# A minibinder against nicotinamidase

The target, nicotinamidase: MKRLLVVVDMQNDFIDGALGTEEAKAIVEPVAAKIRAYEEDREGEVVFTLDTHFENYLDTLEGKKLPVPHCQKGSGGWKLHPSLEKFEGKRYEKSTFGCVAMARDLEKCEYESIEFVGLCTDICVIANAMIMRTEFPGTPIIVDASCCAGVTPQSHKTALEAMKMCQIDVIGE

The starting design, a 76-residue minibinder: QKYPNYTREELLEMLEALPESKEKMKEQIAFIKELAANAEDEAERQEYLAIVARLEKNLRSAKKRAKEIRAQYDAQ

This is the structural model for those sequences.
Amino acid sequence: MKRLLVVVDMQNDFIDGALGTEEAKAIVEPVAAKIRAYEEDREGEVVFTLDTHFENYLDTLEGKKLPVPHCQKGSGGWKLHPSLEKFEGKRYEKSTFGCVAMARDLEKCEYESIEFVGLCTDICVIANAMIMRTEFPGTPIIVDASCCAGVTPQSHKTALEAMKMCQIDVIGE
Amino acid sequence: QKYPNYTREELLEMLEALPESKEKMKEQIAFIKELAANAEDEAERQEYLAIVARLEKNLRSAKKRAKEIRAQYDAQ
Repeated sequence: MKRLLVVVDMQNDFIDGALGTEEAKAIVEPVAAKIRAYEEDREGEVVFTLDTHFENYLDTLEGKKLPVPHCQKGSGGWKLHPSLEKFEGKRYEKSTFGCVAMARDLEKCEYESIEFVGLCTDICVIANAMIMRTEFPGTPIIVDASCCAGVTPQSHKTALEAMKMCQIDVIGE
Repeated sequence: QKYPNYTREELLEMLEALPESKEKMKEQIAFIKELAANAEDEAERQEYLAIVARLEKNLRSAKKRAKEIRAQYDAQ
């Protein structure tokens, strides 16, 4: 039975770009190491989510609340961090925090566990972890805190505590 | 070395993206400052100013990072 790693939004705009943080920069190498560990496991499978927006971003509800265009498809900010581009695995594009399409695409698969790493703990990571916790009710959902970064250290911690209340296994604290 | 875990090719790709990214951040800062100036109430104004502060911090960080990456790339 496969172990799934979901690498959430490890994109330039969230690391070195407009919405970057020092904490996001610090997890790039830990995330790369986690991916390599899954690739070495014969039962390991790795997928990626990509926050993906278009020219009309400022007209969307998200764009009205955060009027900072980012991750426009095809831009440098949209691409995975250079050190992660080499890794294979399906890329799921999404214009929302959670990626329901990913959960639907994977619904017929049986996983021993589903693990989340990436950005941001308190937005897209928690959104996708909750979706998978719901759609795979019998499957352990894991979040590796050492491979996640929030918008702030405090909101990162708050998101981790919220996930624990939903019986998500938080490791790497 | 400030960036010991990146290949020369990865450093170059980062350097090639930086000028456009910095210009986009400057444009975004100017735009959000205009939104703050036109805000209807103080709470809305403070939200925009917090975004400006975050973007200004990230622009300073991007300038520093660009210098560090260039120096490391040139030393190799």

The site included the target's stretch from Asp16 to Glu22, a loop carrying Pro67, Val68 and Pro69, and a patch around His81, Pro82 and Ser83. The binder met it with two helices and an N-terminal loop. All structures, and all gains and losses in binding, were computed rather than measured. Each step began from the running best, and mutations were always in the binder.

## The helices against the target's loops

The first step put glutamate in place of Gln28 and Arg54, and isoleucine in place of Phe31. Predicted binding was greatly reduced. Gln28 and Arg54 had hydrogen-bonded to the backbone of target Pro69 and Leu19, respectively, while Phe31 lay against target Leu58. The variant had no reliable placement. Glutamate cannot donate such bonds, a possible cause, although no mutation was isolated.

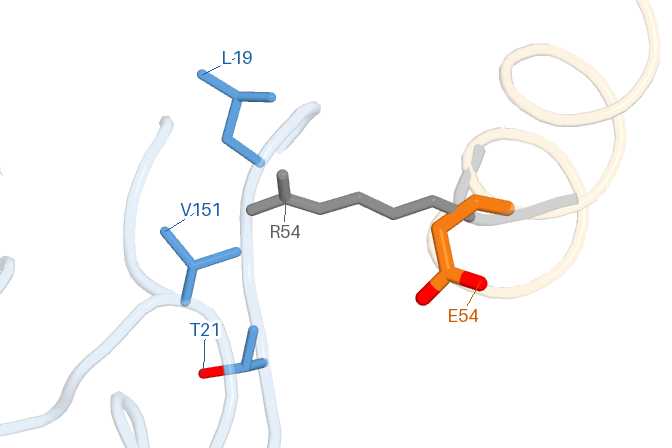
Glutamate in place of Arg54 near target Leu19, Thr21 and Val151, with the old side chain gray, the new one orange and target residues blue. The close-ups each come from a single predicted structure, whose polar contacts are dashed; the text counts only contacts that most of the models share.

Isoleucine in place of Leu35, with phenylalanine in place of Arg65, was strongly disfavored by the calculation. Leu35 had touched target Pro67, and Arg65 had met target Lys25 and formed a salt bridge with Asp16. The new complex was too uncertain to show which change mattered.

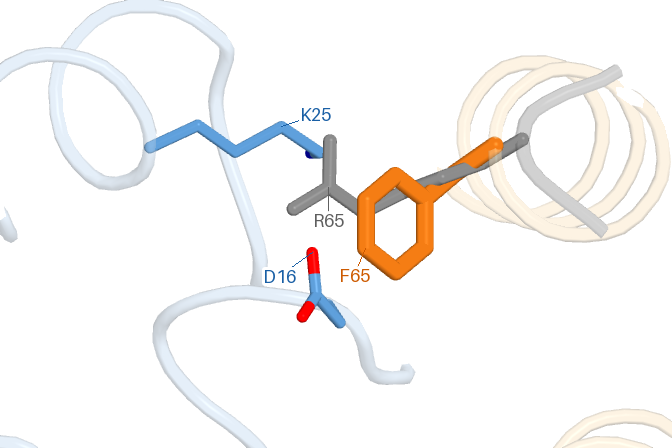
Phenylalanine in place of Arg65 beside target Asp16 and Lys25, with the variant laid onto the earlier pose.

With valine in place of Ala17 and phenylalanine in place of Ile32, predicted binding was greatly improved. Val17 reached target Asn12, where alanine had made no steady contact, and Phe32 covered target Val68 as well as Pro67. Elsewhere, binder Leu18 met target Asp16, Ile51 met target Val68, and Glu20 hydrogen-bonded to the backbone of target Gly76, while binder Phe31, Leu35 and Tyr48 lost their contacts. The larger nonpolar side chains may have reseated the binder. Both were carried forward.

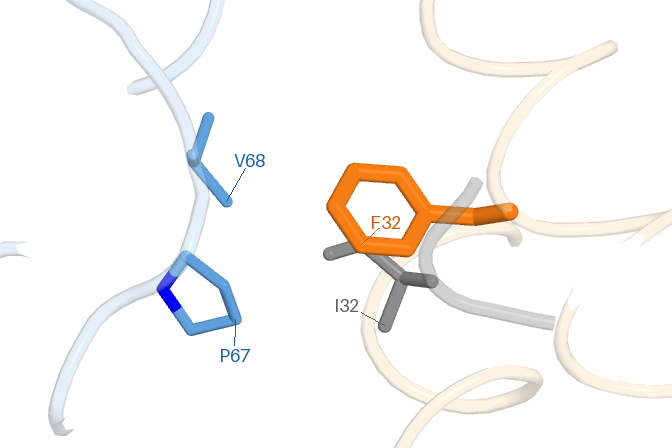
Phenylalanine in place of Ile32, with target Pro67 and Val68.

The calculation strongly disfavored methionine in place of Leu55. Leucine had rested on target Ala18, and the variant could not be placed with confidence. A compact, branched side chain may suit this small surface better than a long, flexible one.

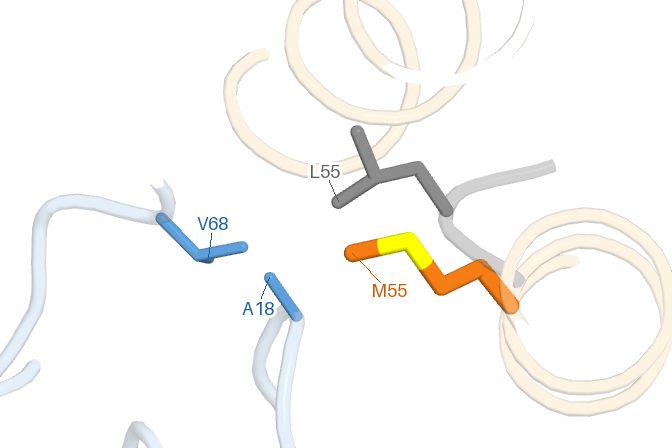
Methionine in place of Leu55, with target Ala18 and Val68.

Methionine in place of Phe31 improved predicted binding and joined the running best. The phenylalanine no longer had a steady partner, and methionine only grazed target Pro67, while binder Asn5 lost a hydrogen bond to target Glu29. These contacts did not explain the gain.

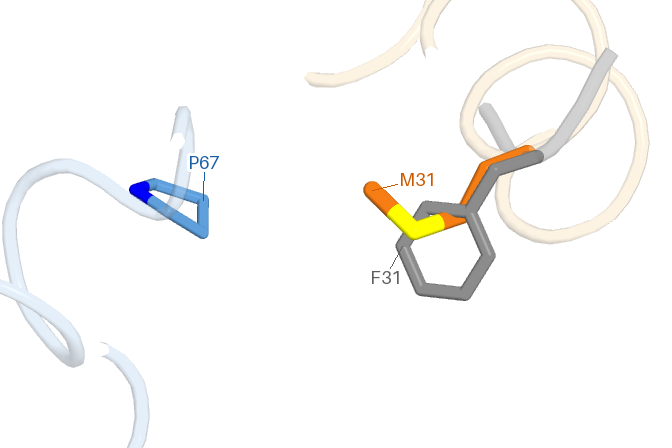
Methionine in place of Phe31, near target Pro67.

## The middle of the first helix and its neighbors

Phenylalanine in place of both Met14 and Leu18, with leucine in place of Phe32, greatly reduced predicted binding. Met14 had lain against target His81 and Pro82, Leu18 against target Asp16, and Phe32 against target Pro67 and Val68. No dependable complex emerged. The new rings may have crowded the interface, but their effect could not be separated from the change at position 32.

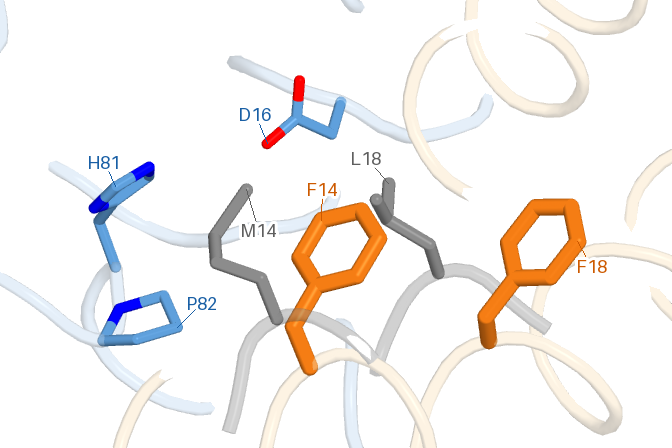
Phenylalanine in place of Met14 and Leu18, with target Asp16, His81 and Pro82.

Isoleucine in place of Met25 and glutamate in place of Gln72 were, together, strongly disfavored by the calculation. Met25 had covered target Gly17 and Ala18, whereas Gln72 had no steady contact. That made position 25 the likelier cause, though the variant's position on the target was unresolved.

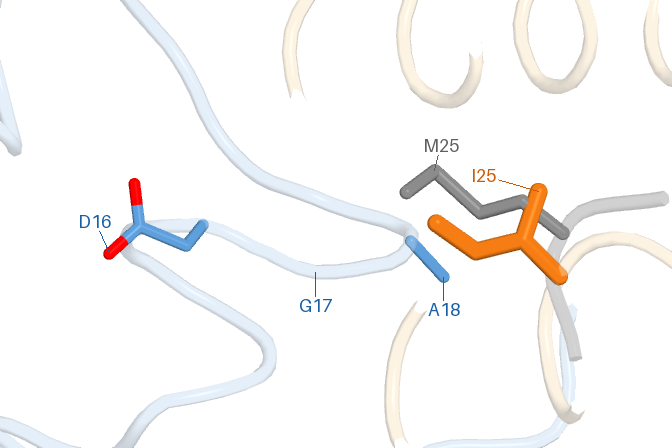
Isoleucine in place of Met25, with target Asp16, Gly17 and Ala18.

Predicted binding was about unchanged by isoleucine in place of Phe32 and tyrosine in place of Arg65. Ile32 kept target Pro67 but lost Val68. Tyr65 stayed against target Asp16 and Lys25, exchanging the salt bridge for a hydrogen bond to target His81. Binder Tyr6, Leu35 and Leu55 gained contacts, while Val17, Glu20 and Asn58 lost some. Gains and losses may have balanced, so neither the ring nor the salt bridge appeared indispensable. The running best stayed.

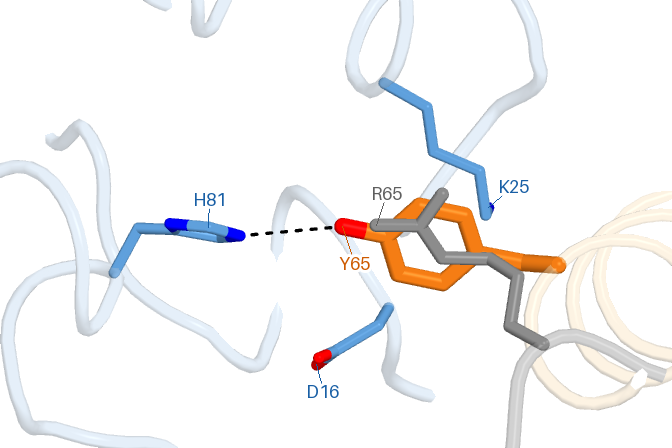
Tyrosine in place of Arg65, with target Asp16, Lys25 and His81.

On its own, isoleucine in place of Met25 greatly reduced predicted binding. It still touched target Gly17 but no longer Ala18. With these neighbors, the shorter side chain apparently could not span the surface that methionine had covered.

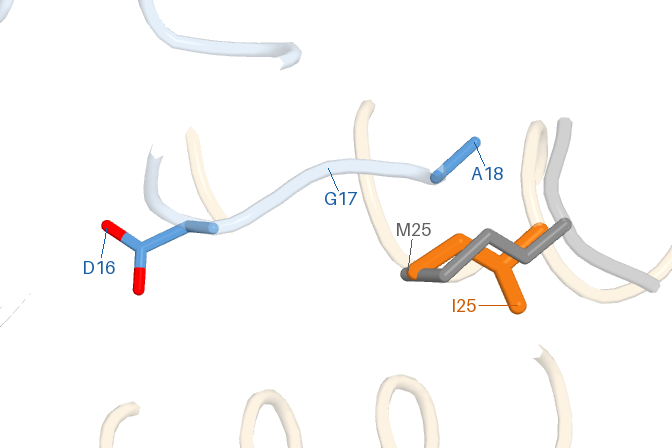
Isoleucine in place of Met25 as a single mutation, with target Asp16, Gly17 and Ala18.

## The N-terminal region and the second helix

Asparagine in place of Glu10, with isoleucine in place of Leu55, left predicted binding essentially level and was not kept. Asn10 held on to target Ser83 but lost the salt bridge to target Lys86. Binder Glu9 took over that pairing, perhaps compensating, and Asn5 and Tyr6 gained contacts with target Glu29. Ile55 still rested on target Ala18, consistent with a preference for branched side chains there.

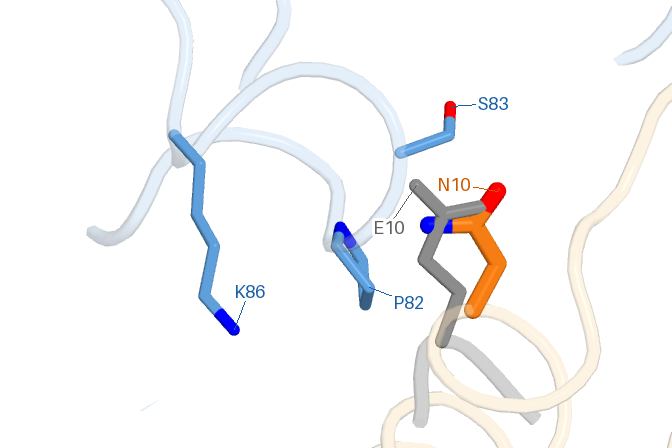
Asparagine in place of Glu10, with target Pro82, Ser83 and Lys86.

The calculation was largely indifferent to proline in place of Lys2. Neither residue made steady contact with the target from this loop position, and lysine was retained.

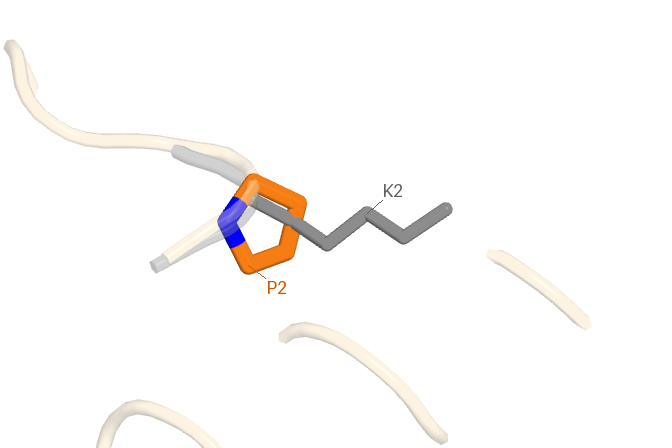
Proline in place of Lys2, with no target residue close enough to be drawn.

Predicted binding fell sharply with arginine in place of Glu10 and aspartate in place of Glu13. Glu10 had touched target Ser83 and paired with Lys86, and Glu13 had lain on target Pro82, close to the like-charged Glu85. The variant lacked a trustworthy pose. Arginine may have repelled the lysine, or the shorter aspartate may have lost the proline.

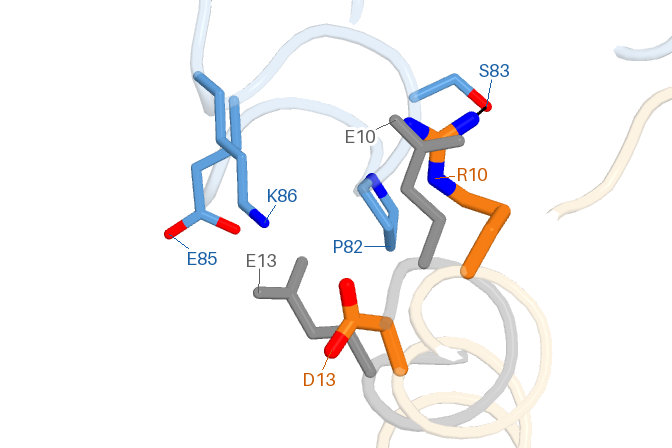
Arginine in place of Glu10 and aspartate in place of Glu13, with target Pro82, Ser83, Glu85 and Lys86.

Threonine in place of Tyr6, methionine in place of Val17 and aspartate in place of Asn58 were strongly disfavored as a set by the calculation. Tyr6 had hydrogen-bonded to target His81 and touched Ser83, Val17 had met target Asn12, and Asn58 had hydrogen-bonded to the backbone of target Ala18 and Gly20. No arrangement was predicted with confidence. Aspartate lacks asparagine's amide donor, but any of the mutations could have been responsible.

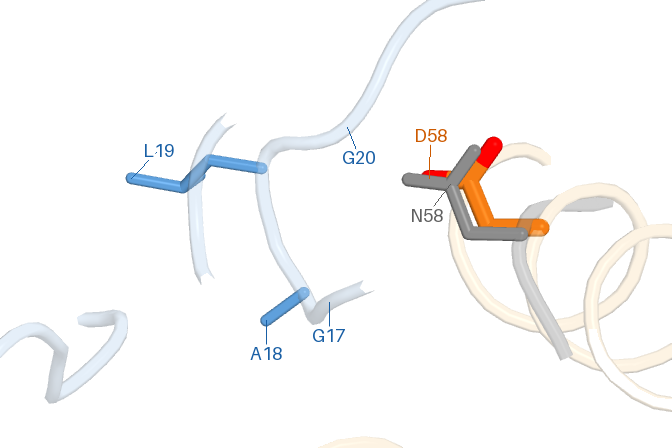
Aspartate in place of Asn58 near target Gly17, Ala18, Leu19 and Gly20, with the variant laid onto the earlier pose.

## The target's exposed backbone

The calculation favored the combination of isoleucine in place of Met25, leucine in place of Gln28 and histidine in place of Phe32, and it became the running best. Ile25 now reached both target Gly17 and Ala18. Leu28 traded glutamine's backbone hydrogen bond for nonpolar contact with target Pro69. His32 stayed against target Val68 and hydrogen-bonded to the backbone of Pro67, which phenylalanine could not do. Binder Arg65 lost its packing against target Asp16 but kept the salt bridge. Since isoleucine alone had been disfavored, its new neighbors probably changed how it sat, though neither could be credited separately.

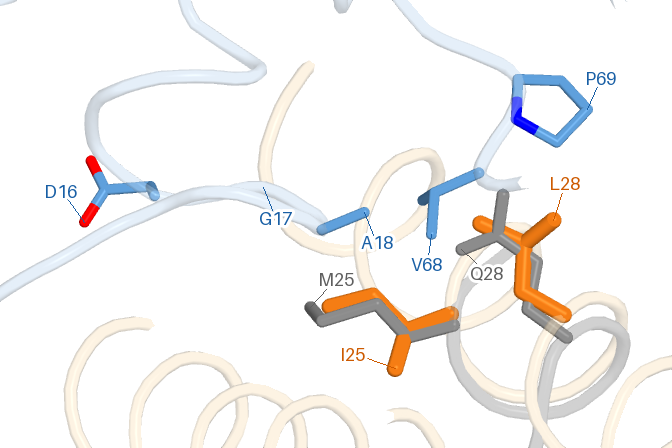
Isoleucine in place of Met25 and leucine in place of Gln28, with target Asp16, Gly17, Ala18, Val68 and Pro69.

Aspartate in place of Glu20, with glutamine in place of Ser61, greatly reduced predicted binding. Glu20 had hydrogen-bonded to the backbone of target Gly76, and Ser61 to target Glu22. The variant had no well-defined placement. Shortening one side chain and lengthening the other may have spoiled the spacing these bonds required.

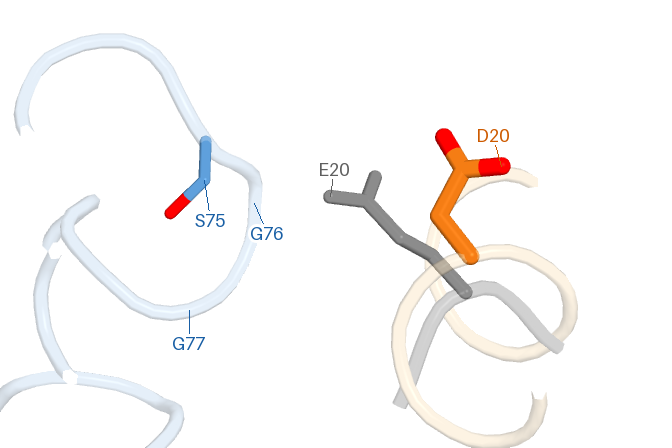
Aspartate in place of Glu20 near target Ser75, Gly76 and Gly77, with the variant laid onto the earlier pose.

## What the target wants from a binder

The best design overall carried Val17, Ile25, Leu28, Met31 and His32. Its interface was confidently modelled, and its predicted binding was greatly improved over the start.

Its sequence: QKYPNYTREELLEMLEVLPESKEKIKELIAMHKELAANAEDEAERQEYLAIVARLEKNLRSAKKRAKEIRAQYDAQ

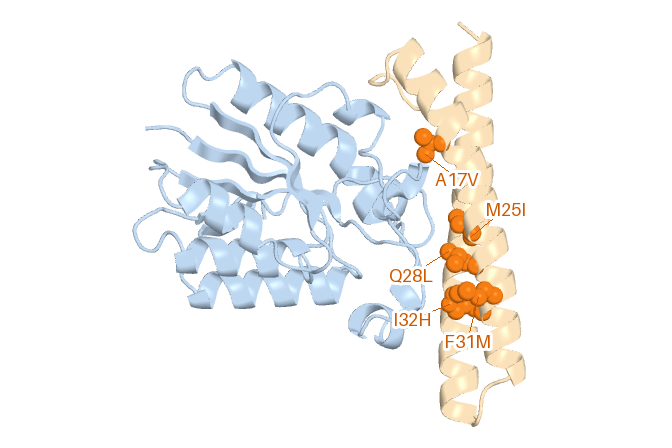
The final complex, with the target pale blue, the binder pale orange and the side chains that differ from the start as orange spheres.

The predictions favored nonpolar coverage of the target's loops. Target Gly17 and Ala18 took methionine at binder position 25, or isoleucine when accompanied by Leu28 and His32, and Ala18 also took leucine or isoleucine at 55. The target's Pro67 to Pro69 loop was covered by binder Leu28, Ile51 and His32, the histidine offering both a ring and a hydrogen-bond donor. Binder Val17 against target Asn12 and Met14 against target His81 and Pro82 extended the coverage, and methionine was preferred to phenylalanine at 31.

The favored designs also kept polar partners, though none was tested alone: binder Asn58 and Glu20 for the target's backbone, Ser61 for target Glu22, Tyr6 for target His81, an acid near target Lys86, and arginine at 65 beside target Asp16, where tyrosine was tolerated in one pairing.

The clearest things to avoid were methionine at 55 and isoleucine at 25 on its own. Less certainly, because they came in groups, the predictions argued against acids replacing the backbone-bonding residues at 28, 54 and 58, a positive charge at 10, aromatic rings at 14 and 18, and altered side-chain lengths at 20 and 61.